Q: The target is a thioesterase from Salinarimonas: MTDTPDIAALRADPRVAHARDVLRFSDCDALGHVNNVVYATLCESGRVTFLRERLPSVERRGVAFVIVKLVIEFEAELHYPGEVETLTWLSRLGRTSFTLSQAILSGDTRAAKAEGVCVAIDEATRKPIAFEGETRAMMEGLVVG

The starting minibinder is: GRVEEILIVPYRFGDEEKTAPVRVIYDYDDDGRLRRITATRIDPNLDALNVATEAAKIALARQ

The predicted pose of the binder on its target:
């Protein structure tokens, strides 16, 4: 997993999407620690936010995104009660795939970093689709790092 | 001892794509705390996607 850029820089970068989630009592185990599965849910929230805000035109053209790999690195515990900010950005653009990198933040503390690899597929044929033309140029403009 | 790798074969009603296996790899630090989890979707029926996934799995499994 590539090292995450500086958090302050990411928060200021218009290419980076922001999801905010409130931790729930049910997210915790009996010891007050946020369950590890919640980190995956926070990643999903951030990923959906990025796709909705930065790539809505791609999804509307009969293209579906399939996540094929998710890596989560746990760095600090999240504690209830609290609010979590998940930053998501495009860190790599391939021919038919792209990588979304994420930082899960509690205030200024990074609780986790994550990386998700997504593949674009044609909804009808279920075959991978290459990013080309104006779509690729727009996505290249979103790459951070 | 501890769990380091599992294969998840999810069953979902009415959607064959959601039954593709997911391999989960757990990595722990020296104190035994979970440091990283890697979940990779396995789909043998999509050639281009399958090839990329297989290469990533082999590289990760050999570390």
């Amino acid at each position: 997993m590539t090292d995450t850029p500086d958090i302050a820089a990411l928060r200021a970068d218009p290419r980076v999407a922001h999801a905010r989630d409130v931790l729930r009592f049910s997210d915790c185990d009996a010891l007050g620690h946020v369950n590890n599965v919640v980190y995956a849910t926070l990643c999903e929230s951030g990923r959906v936010t990025f796709l909705r805000e930065r790539l809505p035109s791609v999804e509307r053209r009969g293209v579906a995104f399939v996540i094929v790999k998710l890596v989560i690195e746990f760095e600090a515990e999240l504690h209830y009660p609290g609010e979590v900010e998940t930053l998501t950005w495009l860190s790599r653009l391939g021919r038919t795939s792209f990588t979304l990198s994420q930082a899960i933040l509690s205030g200024d503390t990074r609780a986790a970093k994550a990386e998700g690899v997504c593949v674009a597929i044609d909804e009808a044929t279920r075959k991978p689709i290459a990013f080309e033309g104006e779509t690729r140029a727009m996505m290249e403009g979103l790459v951070v790092g | 001892g501890r769990v380091e790798e599992i294969l998840i074969v999810p069953y979902r009603f009415g959607d064959e794509e959601k039954t593709a296996p997911v391999r989960v790899i757990y990595d722990y630090d020296d104190d035994g705390r979970l440091r990283r989890i890697t979940a990779t979707r396995i789909d043998p029926n999509l050639d281009a996607l399958n090839v990329a996934t297989e290469a990533a799995k082999i590289a990760l499994a050999r570390q």

A: All structures and binding outcomes here are in silico predictions, not measurements.

Q: The first candidate changes the binder's leucine 49 to isoleucine. What happens?

A: Leu49 sits in a loop, with no steady target contact. The candidate performs about the same in silico, so the starting design stays. Ile49 only grazes target Arg126, probably too little to matter.

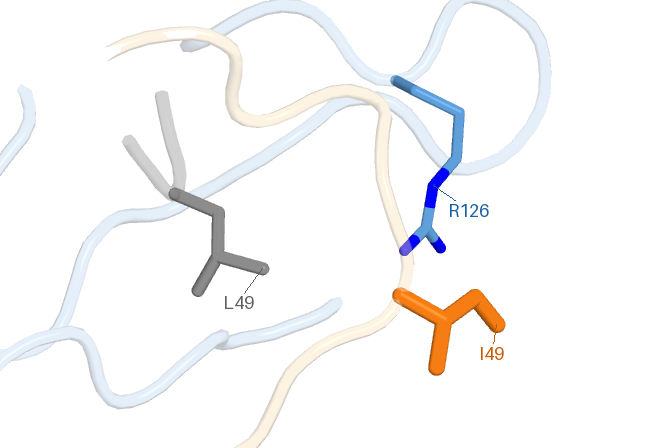
Leucine 49 to isoleucine near target Arg126, with the old side chain gray, the new one orange and the target blue. Each close-up shows one of several predicted models, with close polar atoms joined by dashes; the text follows the consensus of the predictions, so the two can differ.

Q: What about proline 44 to aspartate with alanine 56 to valine?

A: Neither Pro44, in a loop, nor Ala56, in the helix, consistently touches the target. The pair outperforms the start in silico and becomes the best design so far. Asp44 makes no lasting contact, while Val56 reaches target Leu70. That hydrophobic contact is a plausible reason, though neither substitution is tested alone.

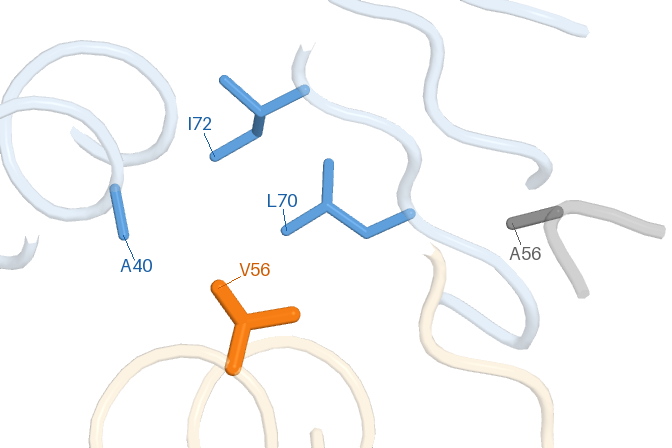
Alanine 56 to valine, with target Ala40, Leu70 and Ile72.

Q: And tyrosine 26 to leucine?

A: Tyr26, on the binder's second strand, has no steady target contact. This candidate outperforms the best design so far by a wide margin in silico and is carried forward. Leu26 does not engage the target either, and binder Thr53 stops resting against target Glu44. The contacts do not explain the gain.

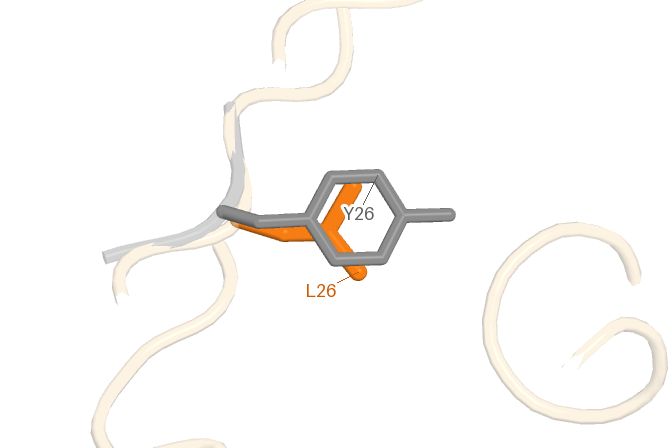
Tyrosine 26 to leucine, with no target residue close enough to show.

Q: How does alanine 39 to glutamate fare with aspartate 47 to asparagine?

A: Ala39, on the third strand, shares a backbone hydrogen bond with target Leu70, and loop residue Asp47 has a backbone hydrogen bond to target Arg126. The candidate underperforms badly in silico and is dropped. Glu39 keeps its bond, but Asn47 merely leans on Arg126, and binder Leu49 loses a contact it now has with target Val66. Adding charge beside a leucine and removing an acid beside an arginine could both be costly.

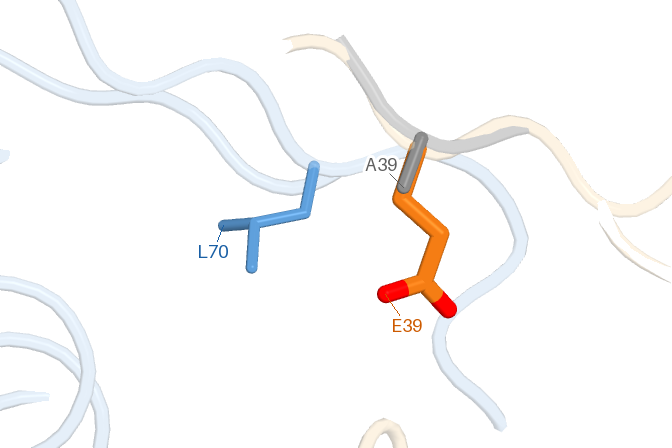
Alanine 39 to glutamate, beside target Leu70.

Q: What about alanine 39 to valine with arginine 41 to leucine?

A: Ala39 pairs with target Leu70. Along the same strand, Arg41 bonds backbone to backbone with target Val68 and touches both it and Val66. In silico, the candidate underperforms and is set aside. Both backbone bonds survive, but Leu41 misses Val66. Contacts shift elsewhere too: binder Ala52 gains target Leu70, for example, while binder Ile37 and Leu46 lose their packing against target Ile72 and Pro128, respectively. The losses may outweigh the gains.

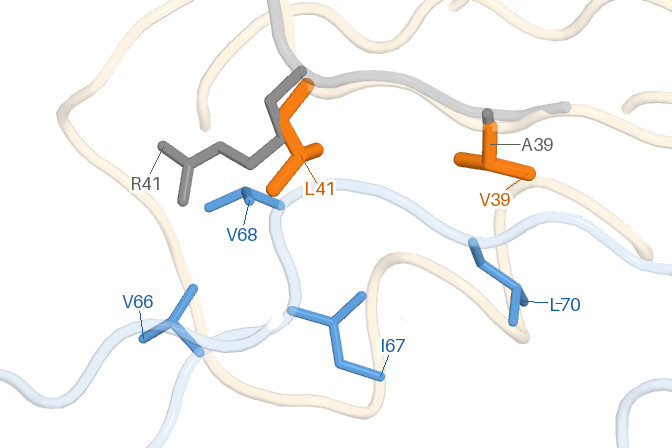
Arginine 41 to leucine and alanine 39 to valine, with target Val66, Ile67, Val68 and Leu70.

Q: What does leucine 34 to alanine do?

A: Leu34, in the loop before the third strand, lies against target Phe74. Alanine underperforms in silico, so leucine stays. Ala34 still reaches Phe74, but a methyl group probably covers less of the aromatic ring.

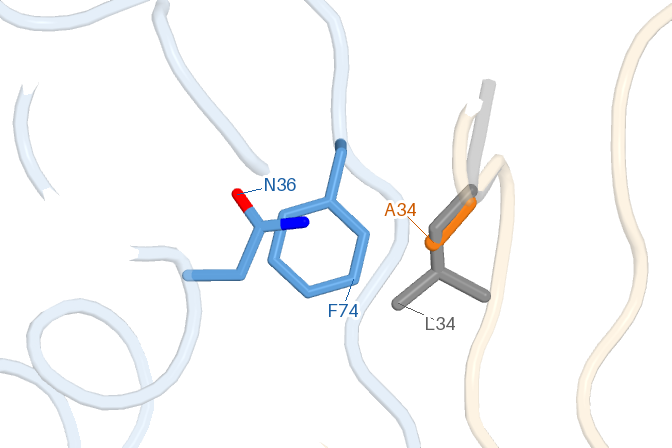
Leucine 34 to alanine, with target Asn36 and Phe74.

Q: And arginine 35 to aspartate with leucine 49 to phenylalanine?

A: Arg35, on the third strand, pairs with the backbone of target Phe74, while Leu49 touches target Val66 and Arg126. This combination heavily underperforms in silico and is not kept. Asp35 holds the backbone bond, but Phe49 only brushes target Phe65 and Val66, and binder Asp47 loses its hydrogen bond to Arg126. A poorly fitting ring, the reversed charge or both could be responsible.

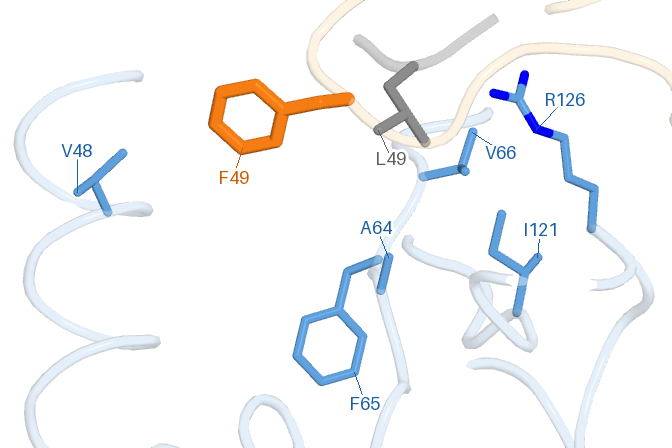
Leucine 49 to phenylalanine, with target residues including Phe65, Val66 and Arg126.

Q: What comes of arginine 41 to proline with threonine 53 to leucine?

A: Arg41 touches target Val66 and Val68 and bonds to the latter's backbone. Thr53, in the helix, hydrogen-bonds to target Arg47. The candidate far outperforms the best design so far in silico and replaces it.

Pro41 still touches Val68 but, lacking an amide hydrogen, gives up the backbone bond. Leu53 trades its predecessor's hydrogen bond for packing against target Glu44 and Leu70. Binder Phe13 now meets target Arg126, and binder Leu49 gains a contact with target Ala64 and a backbone bond with target Ile67. Leucine may fill hydrophobic space while proline steadies the nearby loop, but their effects cannot be separated.

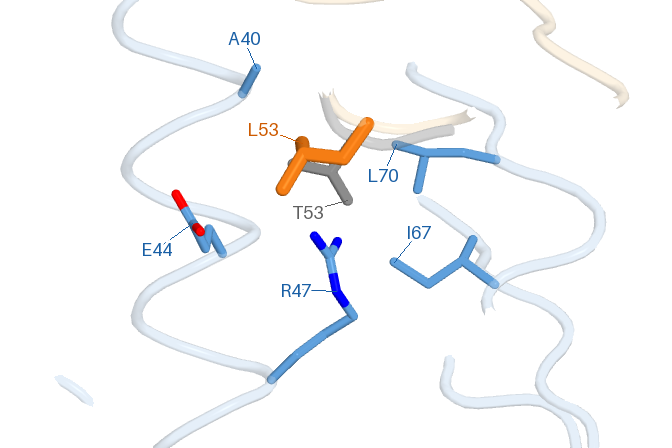
Threonine 53 to leucine, with target Ala40, Glu44, Arg47, Ile67 and Leu70.

Q: How about arginine 35 to serine?

A: Arg35's only steady contact is its backbone bond with target Phe74. Serine underperforms by a large margin in silico, so arginine remains. The bond persists and binder Thr40 gains target Lys69, but binder Phe13, Leu46 and Asp47 lose contacts around target Ile121 and Arg126. The substitution may affect how the whole binder sits.

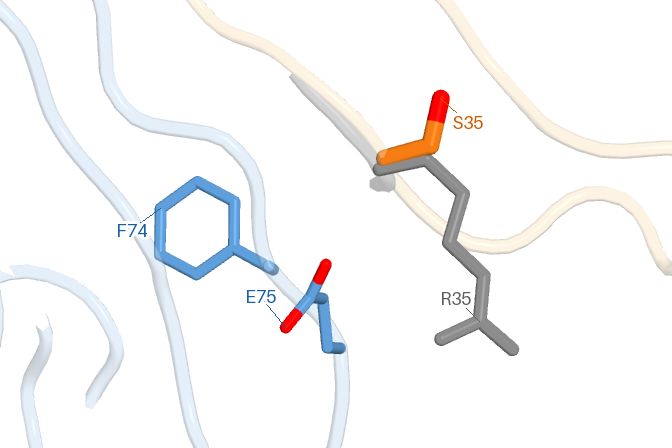
Arginine 35 to serine, with target Phe74 and Glu75.

Q: And alanine 52 to serine?

A: Ala52, in the helix, nestles against target Ile67. In silico this candidate underperforms sharply and is discarded. Ser52 has no steady contact, and although binder Leu49 gains packing against target Ile67 and Val68, binder Leu46 loses its links to target Ile121 and Arg126. A hydroxyl probably suits this nonpolar spot poorly.

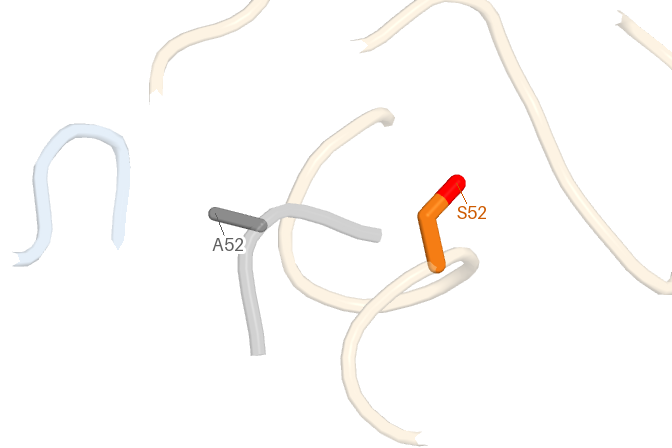
Alanine 52 to serine, with no target residue near enough to draw.

Q: What about proline 41 to asparagine with lysine 57 to glutamine?

A: Pro41 touches target Val68. Lys57, in the helix, lies against target Val37 and forms a salt bridge with target Glu44. The pair greatly underperforms in silico and is dropped. The binder shifts: Asn41 restores the backbone bond to Val68, while Gln57 touches target Asn35 and bonds to the backbone of target Asn36 and Val37. The salt bridge is gone, as are binder Leu46's links to target Ile121 and Arg126. The new hydrogen bonds apparently do not compensate.

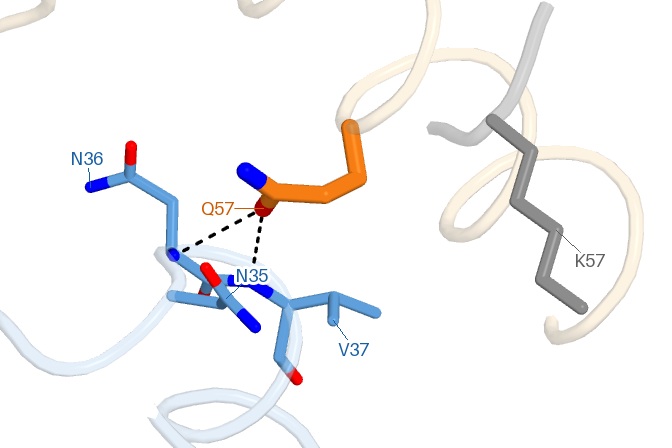
Lysine 57 to glutamine, with target Asn35, Asn36 and Val37.

Q: How does arginine 35 to alanine fare?

A: Arg35 pairs with target Phe74 through the backbone. Alanine underperforms severely in silico and is not adopted. Ala35 makes the same bond and nothing changes elsewhere, so the contacts leave this result unexplained.

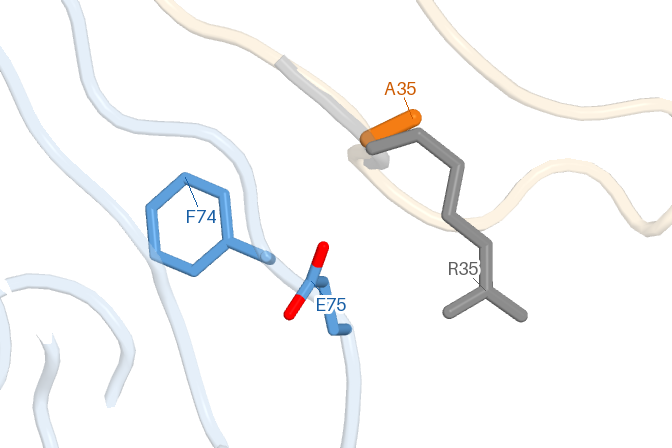
Arginine 35 to alanine, with target Phe74 and Glu75.

Q: And lysine 57 to arginine?

A: Lys57 touches target Val37 and pairs its charge with target Glu44. The two designs are about level in silico, so lysine stays. Arg57 keeps both interactions, suggesting that either long, positive side chain serves.

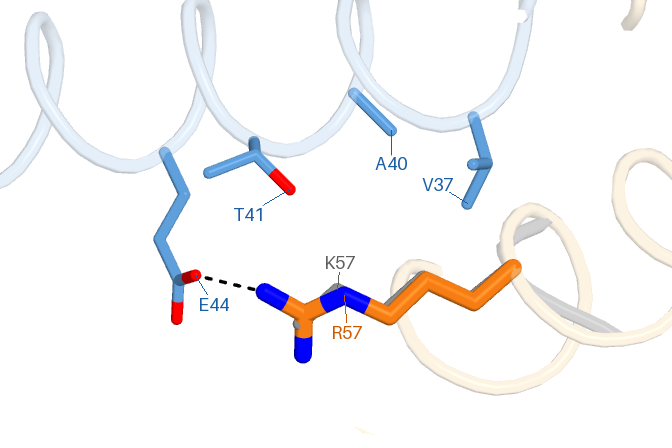
Lysine 57 to arginine, with target Val37, Ala40, Thr41 and Glu44.

Q: What does leucine 46 to glutamate do?

A: Loop residue Leu46 sits among target Val66, Ile121 and Pro128, with a backbone hydrogen bond to target Arg126. The candidate underperforms in silico and is set aside. Glu46 only skims that surface, and binder Leu49 gains Arg126 but loses target Ala64 and its bond to target Ile67. A carboxylate is probably a poor match for this hydrophobic patch.

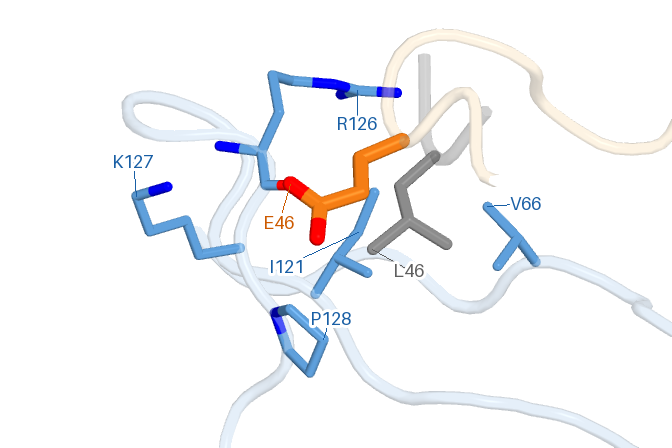
Leucine 46 to glutamate, with target Val66, Ile121, Arg126, Lys127 and Pro128.

Q: How about leucine 34 to glutamine?

A: Leu34 rests against target Phe74. Glutamine strongly underperforms in silico, so leucine is retained. Gln34 still touches the ring and adds a hydrogen bond to target Asn36, but binder Phe13 loses target Arg126, and binder Leu49 loses target Ala64 and Ile67. Together with the alanine result, this suggests the position needs both bulk and nonpolar character.

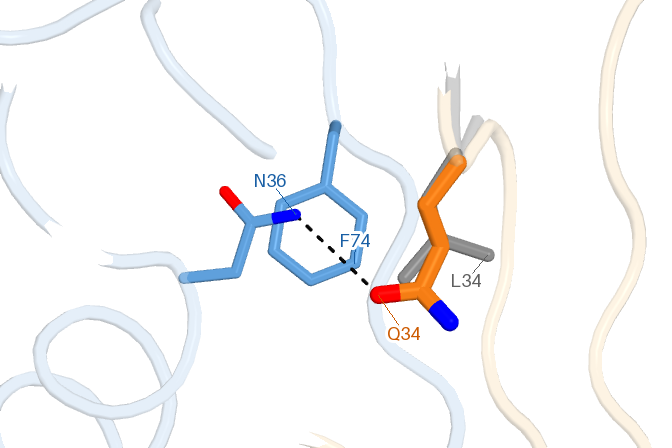
Leucine 34 to glutamine, with target Asn36 and Phe74.

Q: And leucine 49 to valine?

A: Leu49 touches target Ala64 and Val66 and pairs with the backbone of target Ile67. Performance is essentially unchanged in silico, and leucine stays. Val49 gives up Ala64 but keeps Val66 and the backbone bond, which may be the more important contacts.

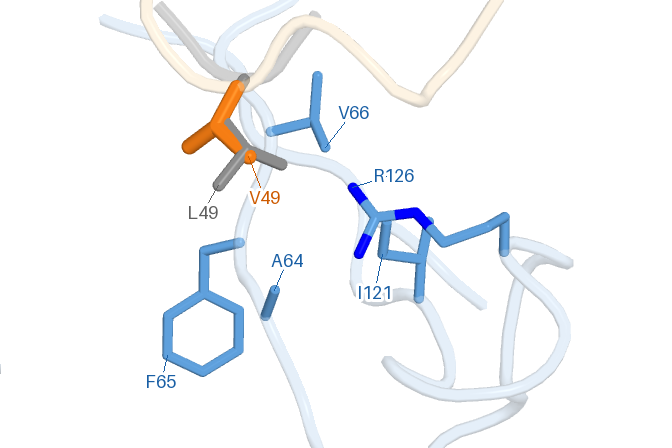
Leucine 49 to valine, with target Ala64, Phe65, Val66, Ile121 and Arg126.

Q: What happens with alanine 48 to isoleucine?

A: Ala48, in the same loop, just brushes target Val66. In silico the candidate underperforms by a long way and is dropped. Ile48 finds no steady contact, binder Phe13 loses target Arg126, and binder Leu49 loses target Ala64 and Ile67. The bulky, branched side chain may distort the loop.

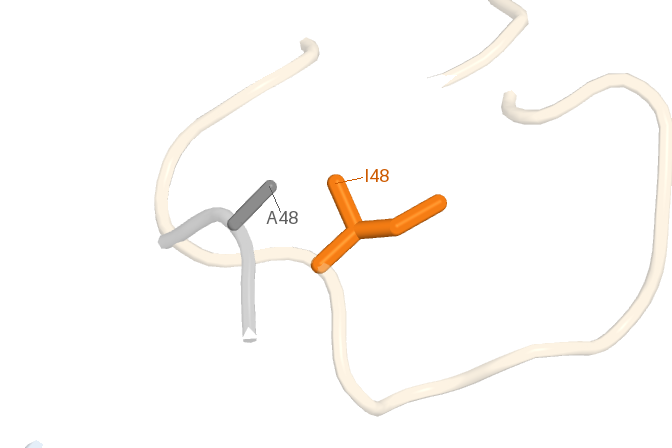
Alanine 48 to isoleucine, with no target residue close enough to appear.

Q: Which design is best overall?

A: It carries tyrosine 26 to leucine, arginine 41 to proline, proline 44 to aspartate, threonine 53 to leucine and alanine 56 to valine. It far outperforms the start in silico, with a confidently predicted interface.

Its sequence is: GRVEEILIVPYRFGDEEKTAPVRVILDYDDDGRLRRITATPIDDNLDALNVALEAVKIALARQ

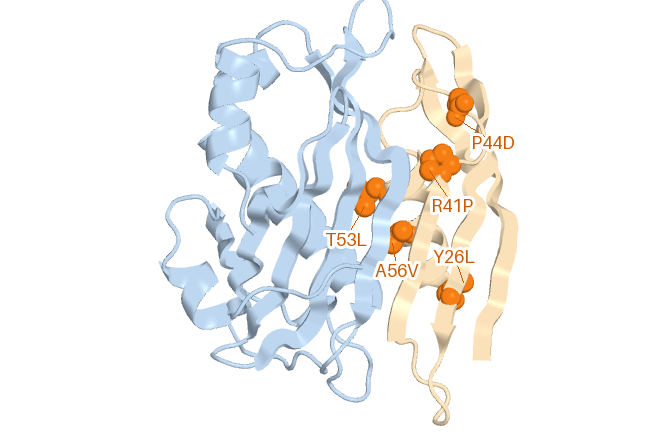
The final complex, with the target pale blue, the binder pale orange and side chains that differ from the start as orange spheres.

Q: What does this target want from a binder?

A: The predictions favor a strand that pairs binder positions 35, 37 and 39 with the backbone of target Phe74, Ile72 and Leu70, plus a salt bridge from binder Arg36 to target Glu73. They prefer leucine at binder position 34, against Phe74. Binder Arg35 and Leu26 are also favored, although direct contacts do not show why.

In the binder's loop, they favor hydrophobic Leu46 against target Val66, Ile121 and Pro128, a small residue at 48, and an aliphatic one at 49, with binder Asp47 pairing with target Arg126. On the helix, they favor Ala52 against target Ile67, Leu53 and Val56 against target Leu70, and lysine or arginine at 57 facing target Glu44. Support for binder Pro41, Asp44, Asp47, Leu53 and Val56 comes only from paired substitutions.

The predictions argue against polar side chains at binder positions 34, 46 and 52, shortening 34 or 35, and adding bulk at 48. Extra hydrogen bonds appear to be a poor trade when they cost the loop its modelled hold on the target.